Binder side chains at the strand edge of an acyl-CoA thioesterase

The target is an acyl-CoA thioesterase from Bacteroidota, or possibly one domain of it. Its sequence is: MNKMGEKATDLICEKELNIRFSDTDAMGIVWHGNYIKYMEDGREAWGLEHGLGYMDIYKNKLFTPIVETHLSHKRTLKFGDTAIVKTRYIDSPAAKLIYEYEIYRKSDGALVLKGRTVQVYTDYQENLMLNIPECVREWKQKKGLL

The site centers on the target strand from V67 to H73, with the loop residues F63 to I66 at one end and K74 to T76 at the other. T122 and E126 lie in another loop, and helices contribute residues such as H32, I36 and E40.

The starting design is a minibinder of 94 residues: DLDYEVTILNFPRQGKAPGVQIVIVSRPDAEVNEDEKEQAKKDVKKLLEEVKKENPEISDARVKQILDYADSQIDKLKSVMAVSVSASDSYFSN

The two are predicted to dock like this:
Amino acid sequence: MNKMGEKATDLICEKELNIRFSDTDAMGIVWHGNYIKYMEDGREAWGLEHGLGYMDIYKNKLFTPIVETHLSHKRTLKFGDTAIVKTRYIDSPAAKLIYEYEIYRKSDGALVLKGRTVQVYTDYQENLMLNIPECVREWKQKKGLL
Amino acid sequence: DLDYEVTILNFPRQGKAPGVQIVIVSRPDAEVNEDEKEQAKKDVKKLLEEVKKENPEISDARVKQILDYADSQIDKLKSVMAVSVSASDSYFSN
């Protein structure tokens, strides 16, 4: 548990991605902006696996816009590589949805990137919610986090 | 091979005002450089004022909110290599 009361959980999903030619520059190296898309793919897979995905949020009339993205670039990916996106849910007592990511190159297991995203909850009128939505609190109870 | 960090701060749109994105590039292993951090804060302020001139729907209160938050994030960093500020409608949604 860190200074903000955040706690890394064992709620993890690993998503395998094949690096496409369209992801790369003229040298075949992944353009750095595409790592955000890989993190999104990992987060989507995570939500589907653990029951707190886009459709679960949408059904409860919530939006969860991303307000912070942090990337630490370690190594590159190239066309033909396979990436493994490991997405971990970070539990917070605040009304935030926090994920941490590690992206590995499958061929040699090398760490390519470490990432983190922070989302907030809003209603359909884009009003910031200061309290954790009831559906999210119920999800946390089911996962043994409360 | 690489040793840099990117911090992206997204400020969702409000009514007709577009959202704002701030990108900060930094080095995680550098010694603390307070002059670079102060220059980064000034650069963000200048760039955000330019965005507001092009997007007058962004309120003065919102500008202050954005600057205060960006300053707090820059204070957490050791050094800053580059900053950018832009307006956008689309990448603030889930």

Its first strand pairs with the target strand through backbone hydrogen bonds. None of these binders has been made or tested, so all structures and binding effects are predictions. Each variant is built on the best design so far, the incumbent, and compared with it. Changes always refer to binder residues.

How does the starting design respond to Y4D in the first strand and R13T in the loop after it?

Result: The ranking is about the same, and neither change is kept. D4 retains the backbone hydrogen bond with target H73 but loses the tyrosine's packing against it. T13 replaces a salt bridge to target E126 with a hydrogen bond. In combination, at least, these lighter contacts are tolerated.

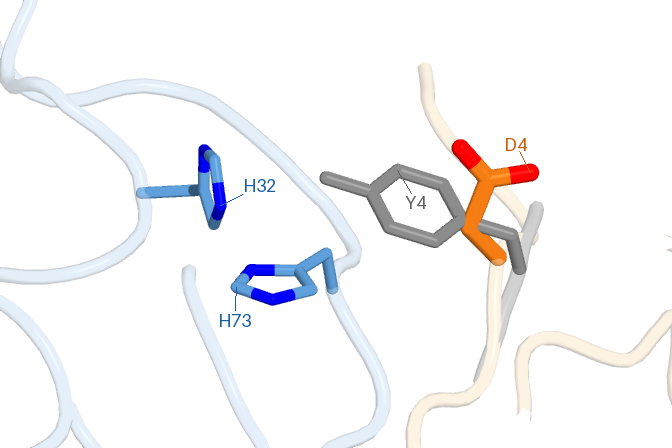
Y4D is shown near target H32 and H73, with the old side chain gray, the new one orange and target residues blue. These views use one predicted model apiece and draw its polar contacts as dashes; the text goes by what most predictions agree on, which may be fewer bonds.

What does L9E, in the first strand, do?

Result: Predicted affinity decreases. The leucine only grazes target V67 and E68, whereas the glutamate lies against E68, bringing two negative charges together. Binder Y69 also loses its hydrogen bond to E68, and packing on target H70 shifts from binder T7 to E5. Charge repulsion is the likely cause.

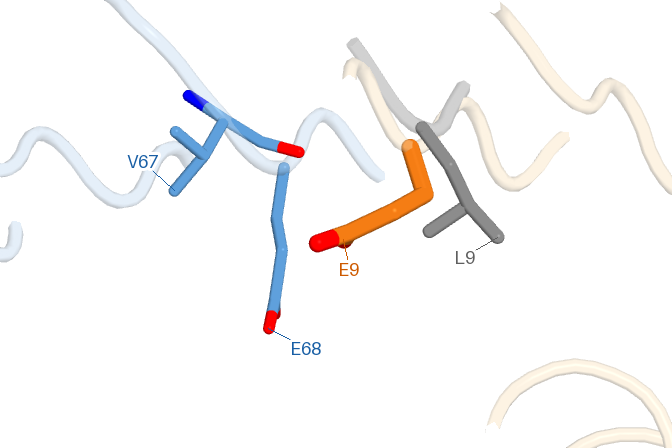
L9E is shown with target V67 and E68.

What follows from Q73H in the second helix, together with S93N in the C-terminal tail?

Result: This variant ranks better and becomes the incumbent. Binder Q73 hardly reaches target E68 and H70, but the histidine hydrogen-bonds to E68, and binder L9 now rests against that glutamate too. N93 brushes target I66, where serine had no lasting contact. Closer engagement of E68 may help, though the two changes cannot be separated.

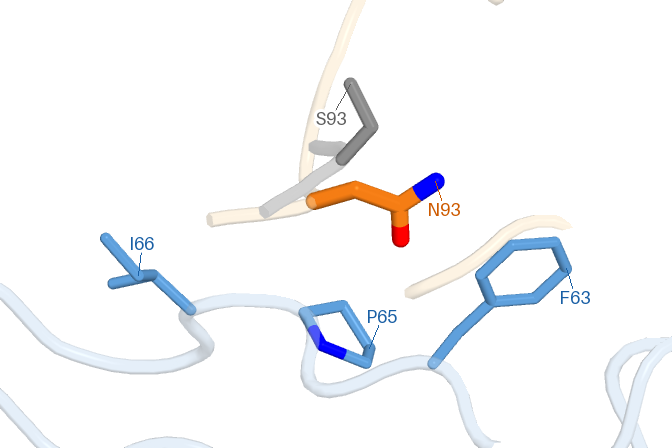
S93N is shown with target F63, P65 and I66.

How does P12L fare in the loop after the first strand?

Result: Predicted affinity increases, and L12 is carried forward. Proline contacts only target V67, while leucine reaches both V67 and P65. The longer nonpolar side chain probably covers more of this hydrophobic patch.

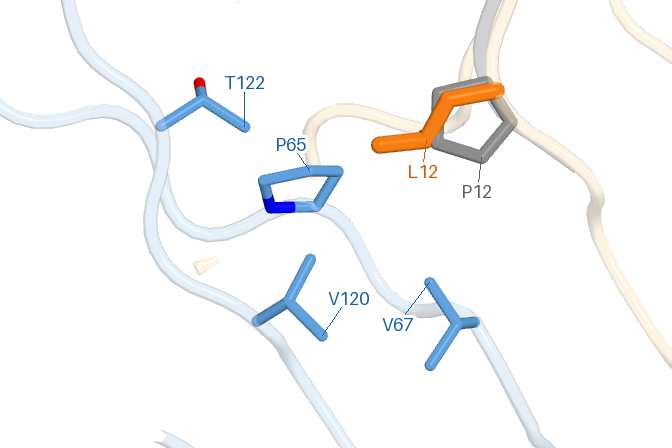
P12L is shown with target P65, V67, V120 and T122.

What happens with L2M near the N-terminus, combined with the loop change R13E?

Result: The variant ranks far worse. L2 nestles against target H73, K74, R75 and T76 and shares a backbone hydrogen bond with K74, but M2 holds no stable contact. E13 turns the salt bridge with target E126 into a meeting of like charges. Either could be costly, and a new salt bridge from binder D3 to target K74 does not make up the loss.

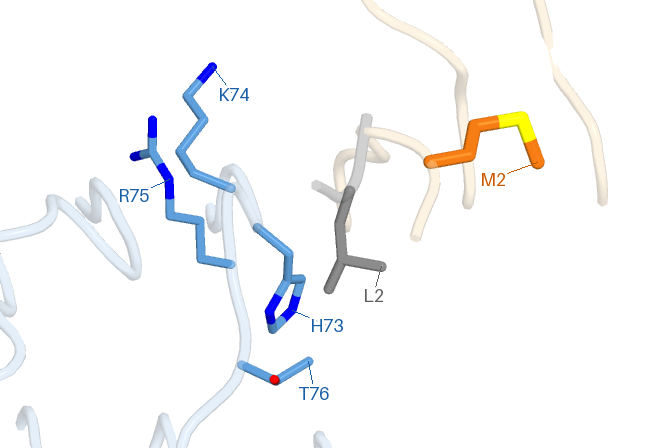
L2M is shown with target H73, K74, R75 and T76.

What is the effect of Y4T and T7S, both in the first strand?

Result: Predicted affinity goes down. T4 keeps the backbone bond to target H73 but no longer packs against it, and binder L2 loses that contact too. S7 gains a hydrogen bond to target H70, while binder H73 loses its bond to target E68. Since Y4D was tolerated earlier, the missing ring alone is an uncertain explanation.

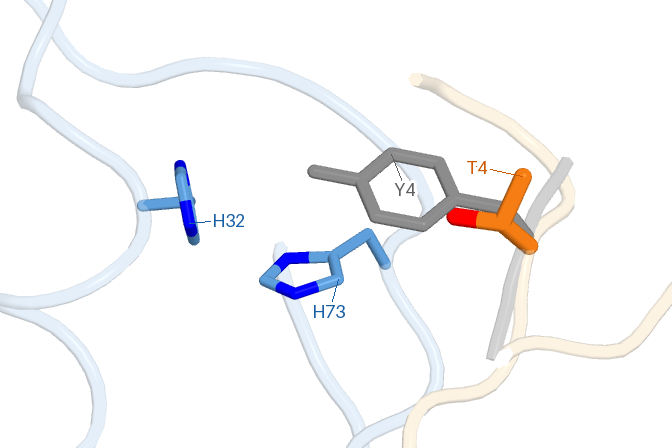
Y4T is shown with target H32 and H73.

How do L9F in the first strand and A82S in the third compare with the incumbent?

Result: The pair ranks better, and both changes are carried forward. F9 lies against target E68, as leucine did, and position 82 has no sustained target contact either way. Binder T7 gains a hydrogen bond to target H70, while binder H73 loses its bond to E68. A broad ring may cover the glutamate's carbon chain better, but a contribution from S82 cannot be excluded.

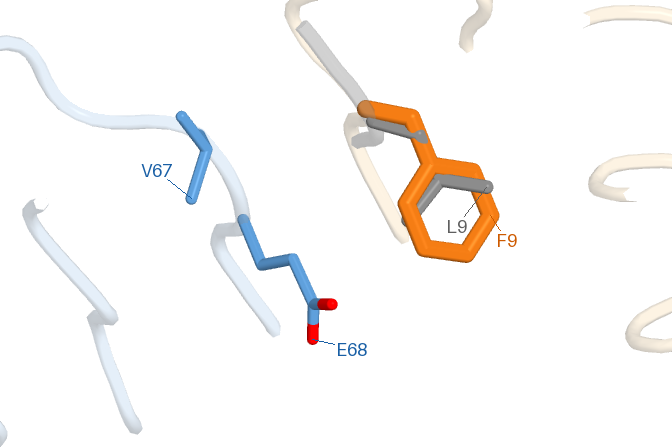
L9F is shown with target V67 and E68.

What comes of R13K in the loop and Y91F in the tail?

Result: Predicted affinity is essentially unchanged, so the incumbent stays. Lysine preserves the salt bridge to target E126. F91 sits against target F63, P65, T122 and E126, as tyrosine does, but lacks the hydroxyl that bonds to T122. This suggests that the ring matters more than its hydroxyl.

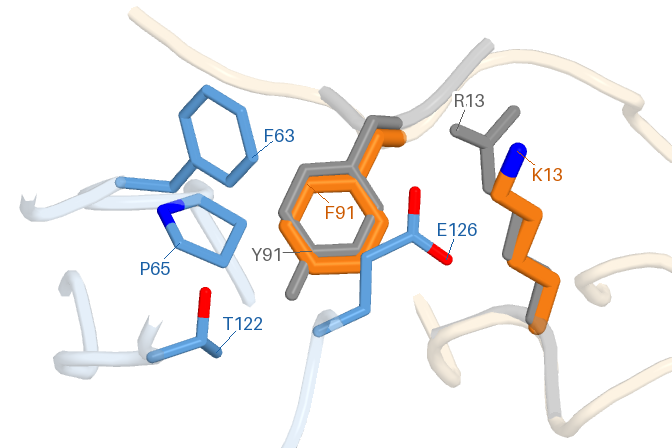
Y91F and R13K are shown with target F63, P65, T122 and E126.

What does E5I do in the first strand?

Result: It ranks worse. Both side chains lie against target S72, so the contacts do not explain the decrease.

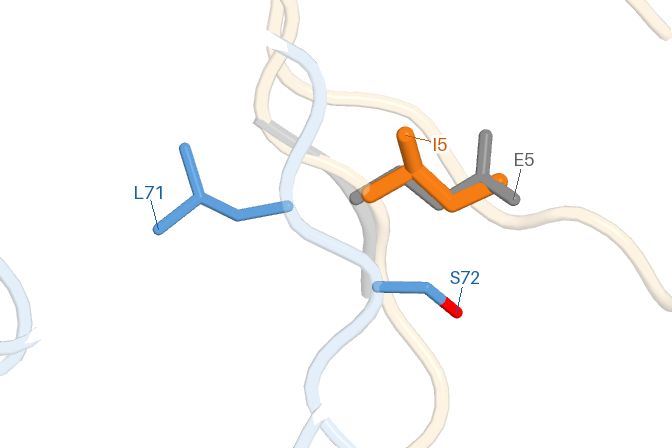
E5I is shown with target L71 and S72.

How does the design respond to I8N in the first strand, with F92M in the tail?

Result: There is a decrease in predicted affinity. N8 keeps the backbone bond with target T69 but loses isoleucine's packing there, and binder V6 stops packing against target L71. M92 only skims target P65 and I66, without the backbone bond that F92 makes to I66. Both strand and tail appear loosened, and their shares of the loss are unknown.

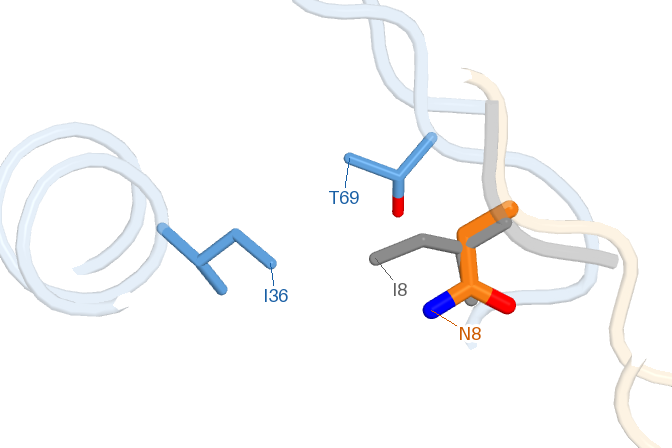
I8N is shown with target I36 and T69.

What about Y69H in the second helix and N94H at the C-terminus?

Result: The variant ranks level with the incumbent and is not adopted. Binder H69 gives up the tyrosine's hydrogen bond to target E68 and finds no regular partner. H94 rests on target Y54, whereas N94 rests on target E40. The lost bond may be dispensable, or the new contact may offset it.

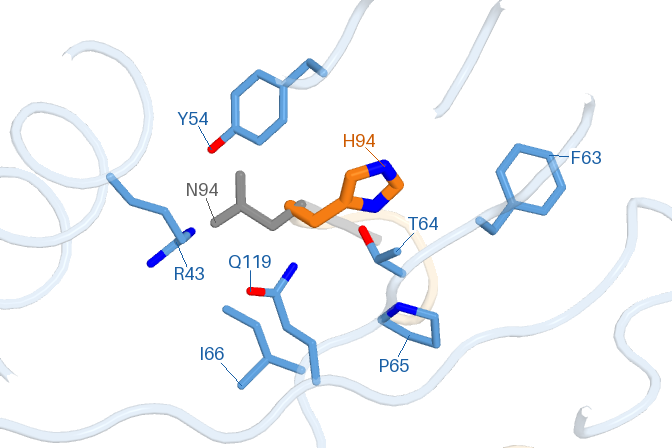
N94H is shown with target residues including R43, Y54, T64 and Q119.

What happens when the strand change Y4D is paired with N93W in the tail?

Result: Predicted affinity decreases. D4 again keeps only its backbone bond with target H73. In the incumbent, N93 hydrogen-bonds to the backbone of target T64, but tryptophan merely brushes T64, P65 and I66, and binder Y91 loses its packing on target T122. Suspicion falls on W93, although Y4D was tolerated only in an earlier design and with a different partner.

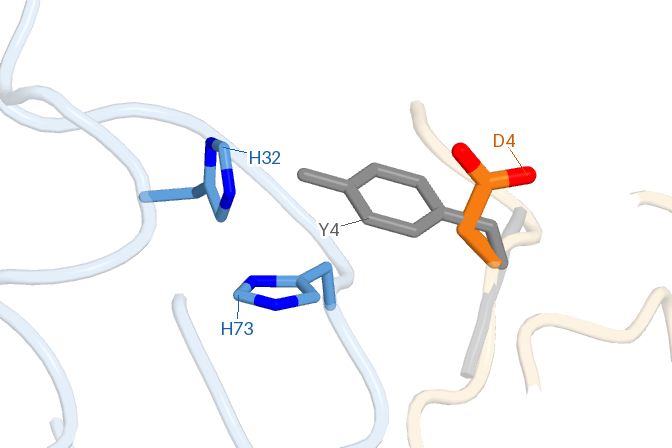
Y4D is shown with target H32 and H73.

How does D3Y, in the N-terminal loop, fare?

Result: The ranking is worse. The aspartate scarcely meets target H73, while the tyrosine settles against target K74. However, binder L2 loses its packing on target H73, K74 and R75. The new contact seems to come at the expense of a more valuable neighbor.

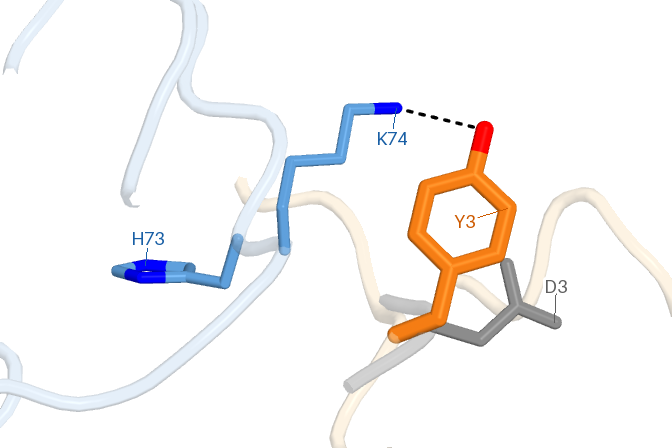
D3Y is shown with target H73 and K74.

What is the effect of Y69W in the second helix?

Result: Predicted affinity falls. Tryptophan loses the hydrogen bond to target E68 and makes no lasting contact, while binder Y91 loses its packing on target T122. Histidine also lacked the E68 bond in a variant that held level, so tryptophan's bulk may be part of the problem.

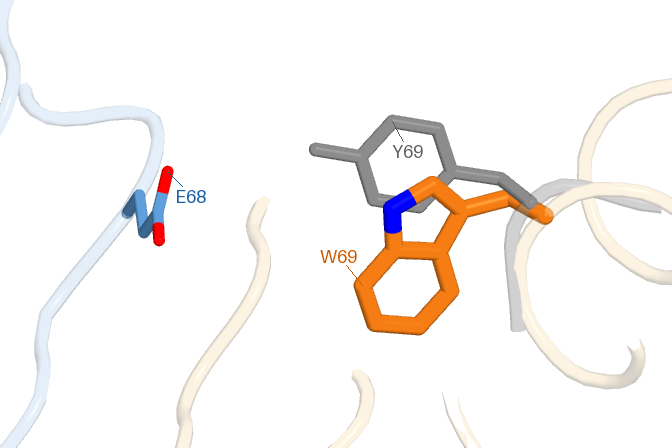
Y69W is shown with target E68.

What follows from L2D near the N-terminus and F9N in the first strand?

Result: Predicted affinity decreases sharply. D2 loses all of leucine's contacts with target H73 through T76, including the backbone bond to K74. N9 only grazes target V67 and E68. Binder D3 again forms a salt bridge with K74, without rescuing the design. Both large drops so far involve replacing L2, which suggests an anchoring role, though each includes a second change.

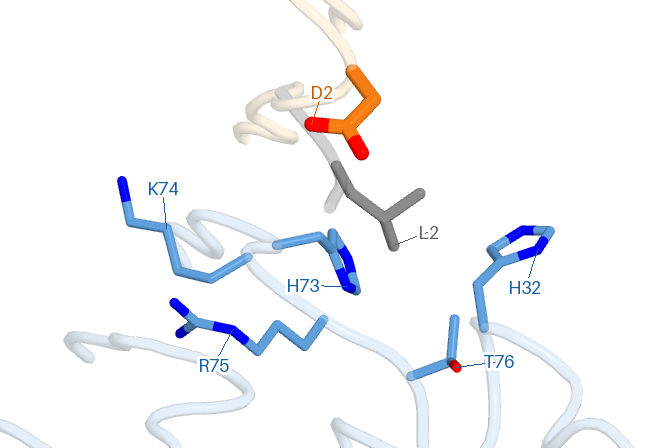
L2D is shown with target H32, H73, K74, R75 and T76.

How does Y69K, in the second helix, compare?

Result: It ranks about the same, and Y69 stays. Lysine exchanges the hydrogen bond to target E68 for a salt bridge, and binder N94 gains contact with target Y54. The charge pair brings no evident advantage, perhaps because the cost of shedding water offsets the attraction.

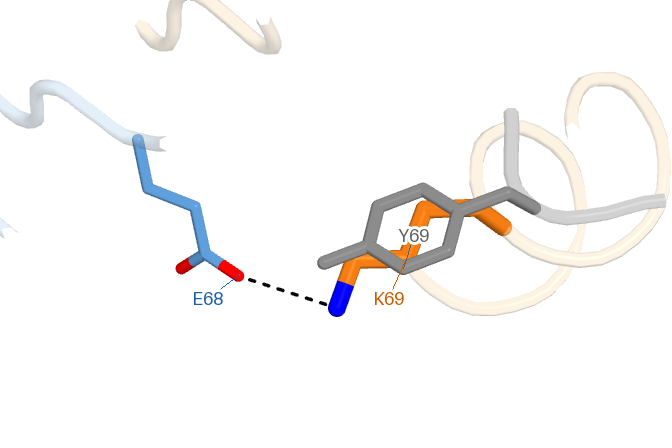
Y69K is shown with target E68.

What do F9V in the first strand and N93L in the tail do?

Result: This variant ranks worse. Valine hardly reaches target V67 and E68, giving up the ring's packing on E68. Leucine cannot make asparagine's side-chain hydrogen bond to the backbone of target T64, and it touches that loop only lightly. Either loss could account for the decrease.

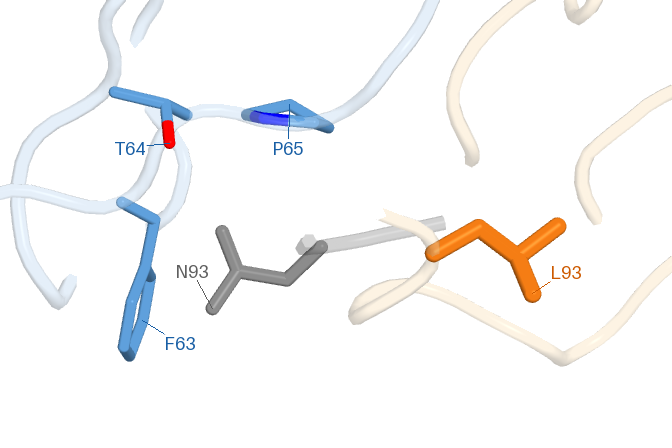
N93L is shown with target F63, T64 and P65.

The best design overall carries L9F, P12L, Q73H, A82S and S93N. It ranks far better than the start, and its interface is predicted with confidence. Its sequence is: DLDYEVTIFNFLRQGKAPGVQIVIVSRPDAEVNEDEKEQAKKDVKKLLEEVKKENPEISDARVKQILDYADSHIDKLKSVMSVSVSASDSYFNN

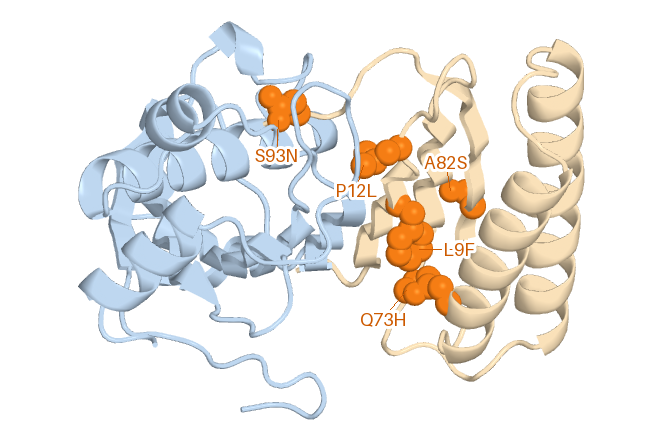
The final complex shows the target in pale blue, the binder in pale orange and the side chains that differ from the start as orange spheres.

Against this target, the predictions favor a binder strand paired with V67 through H73, held by backbone bonds from binder positions 4, 6, 8 and 10. At one end, they favor leucine at binder position 2, against target H73 through T76. At the other, they favor leucine at 12 over target P65 and V67, the one gain traced to a single change. Between these, the favored binder residues are glutamate at 5, isoleucine at 8 and a large uncharged side chain such as phenylalanine at 9. The tail appears to do best with an aromatic ring at 91, phenylalanine at 92 and asparagine at 93 bonding to the target backbone. Binder position 13 seems to accept arginine, lysine or threonine opposite target E126, and position 69 accepts tyrosine or lysine opposite target E68.

The predictions disfavor an acidic side chain facing target E68, and probably one facing E126. They also disfavor tyrosine at binder position 3, tryptophan at 69 and isoleucine at 5. On the evidence of paired changes only, they argue against replacing binder L2, shrinking F9 or making position 93 bulky and nonpolar.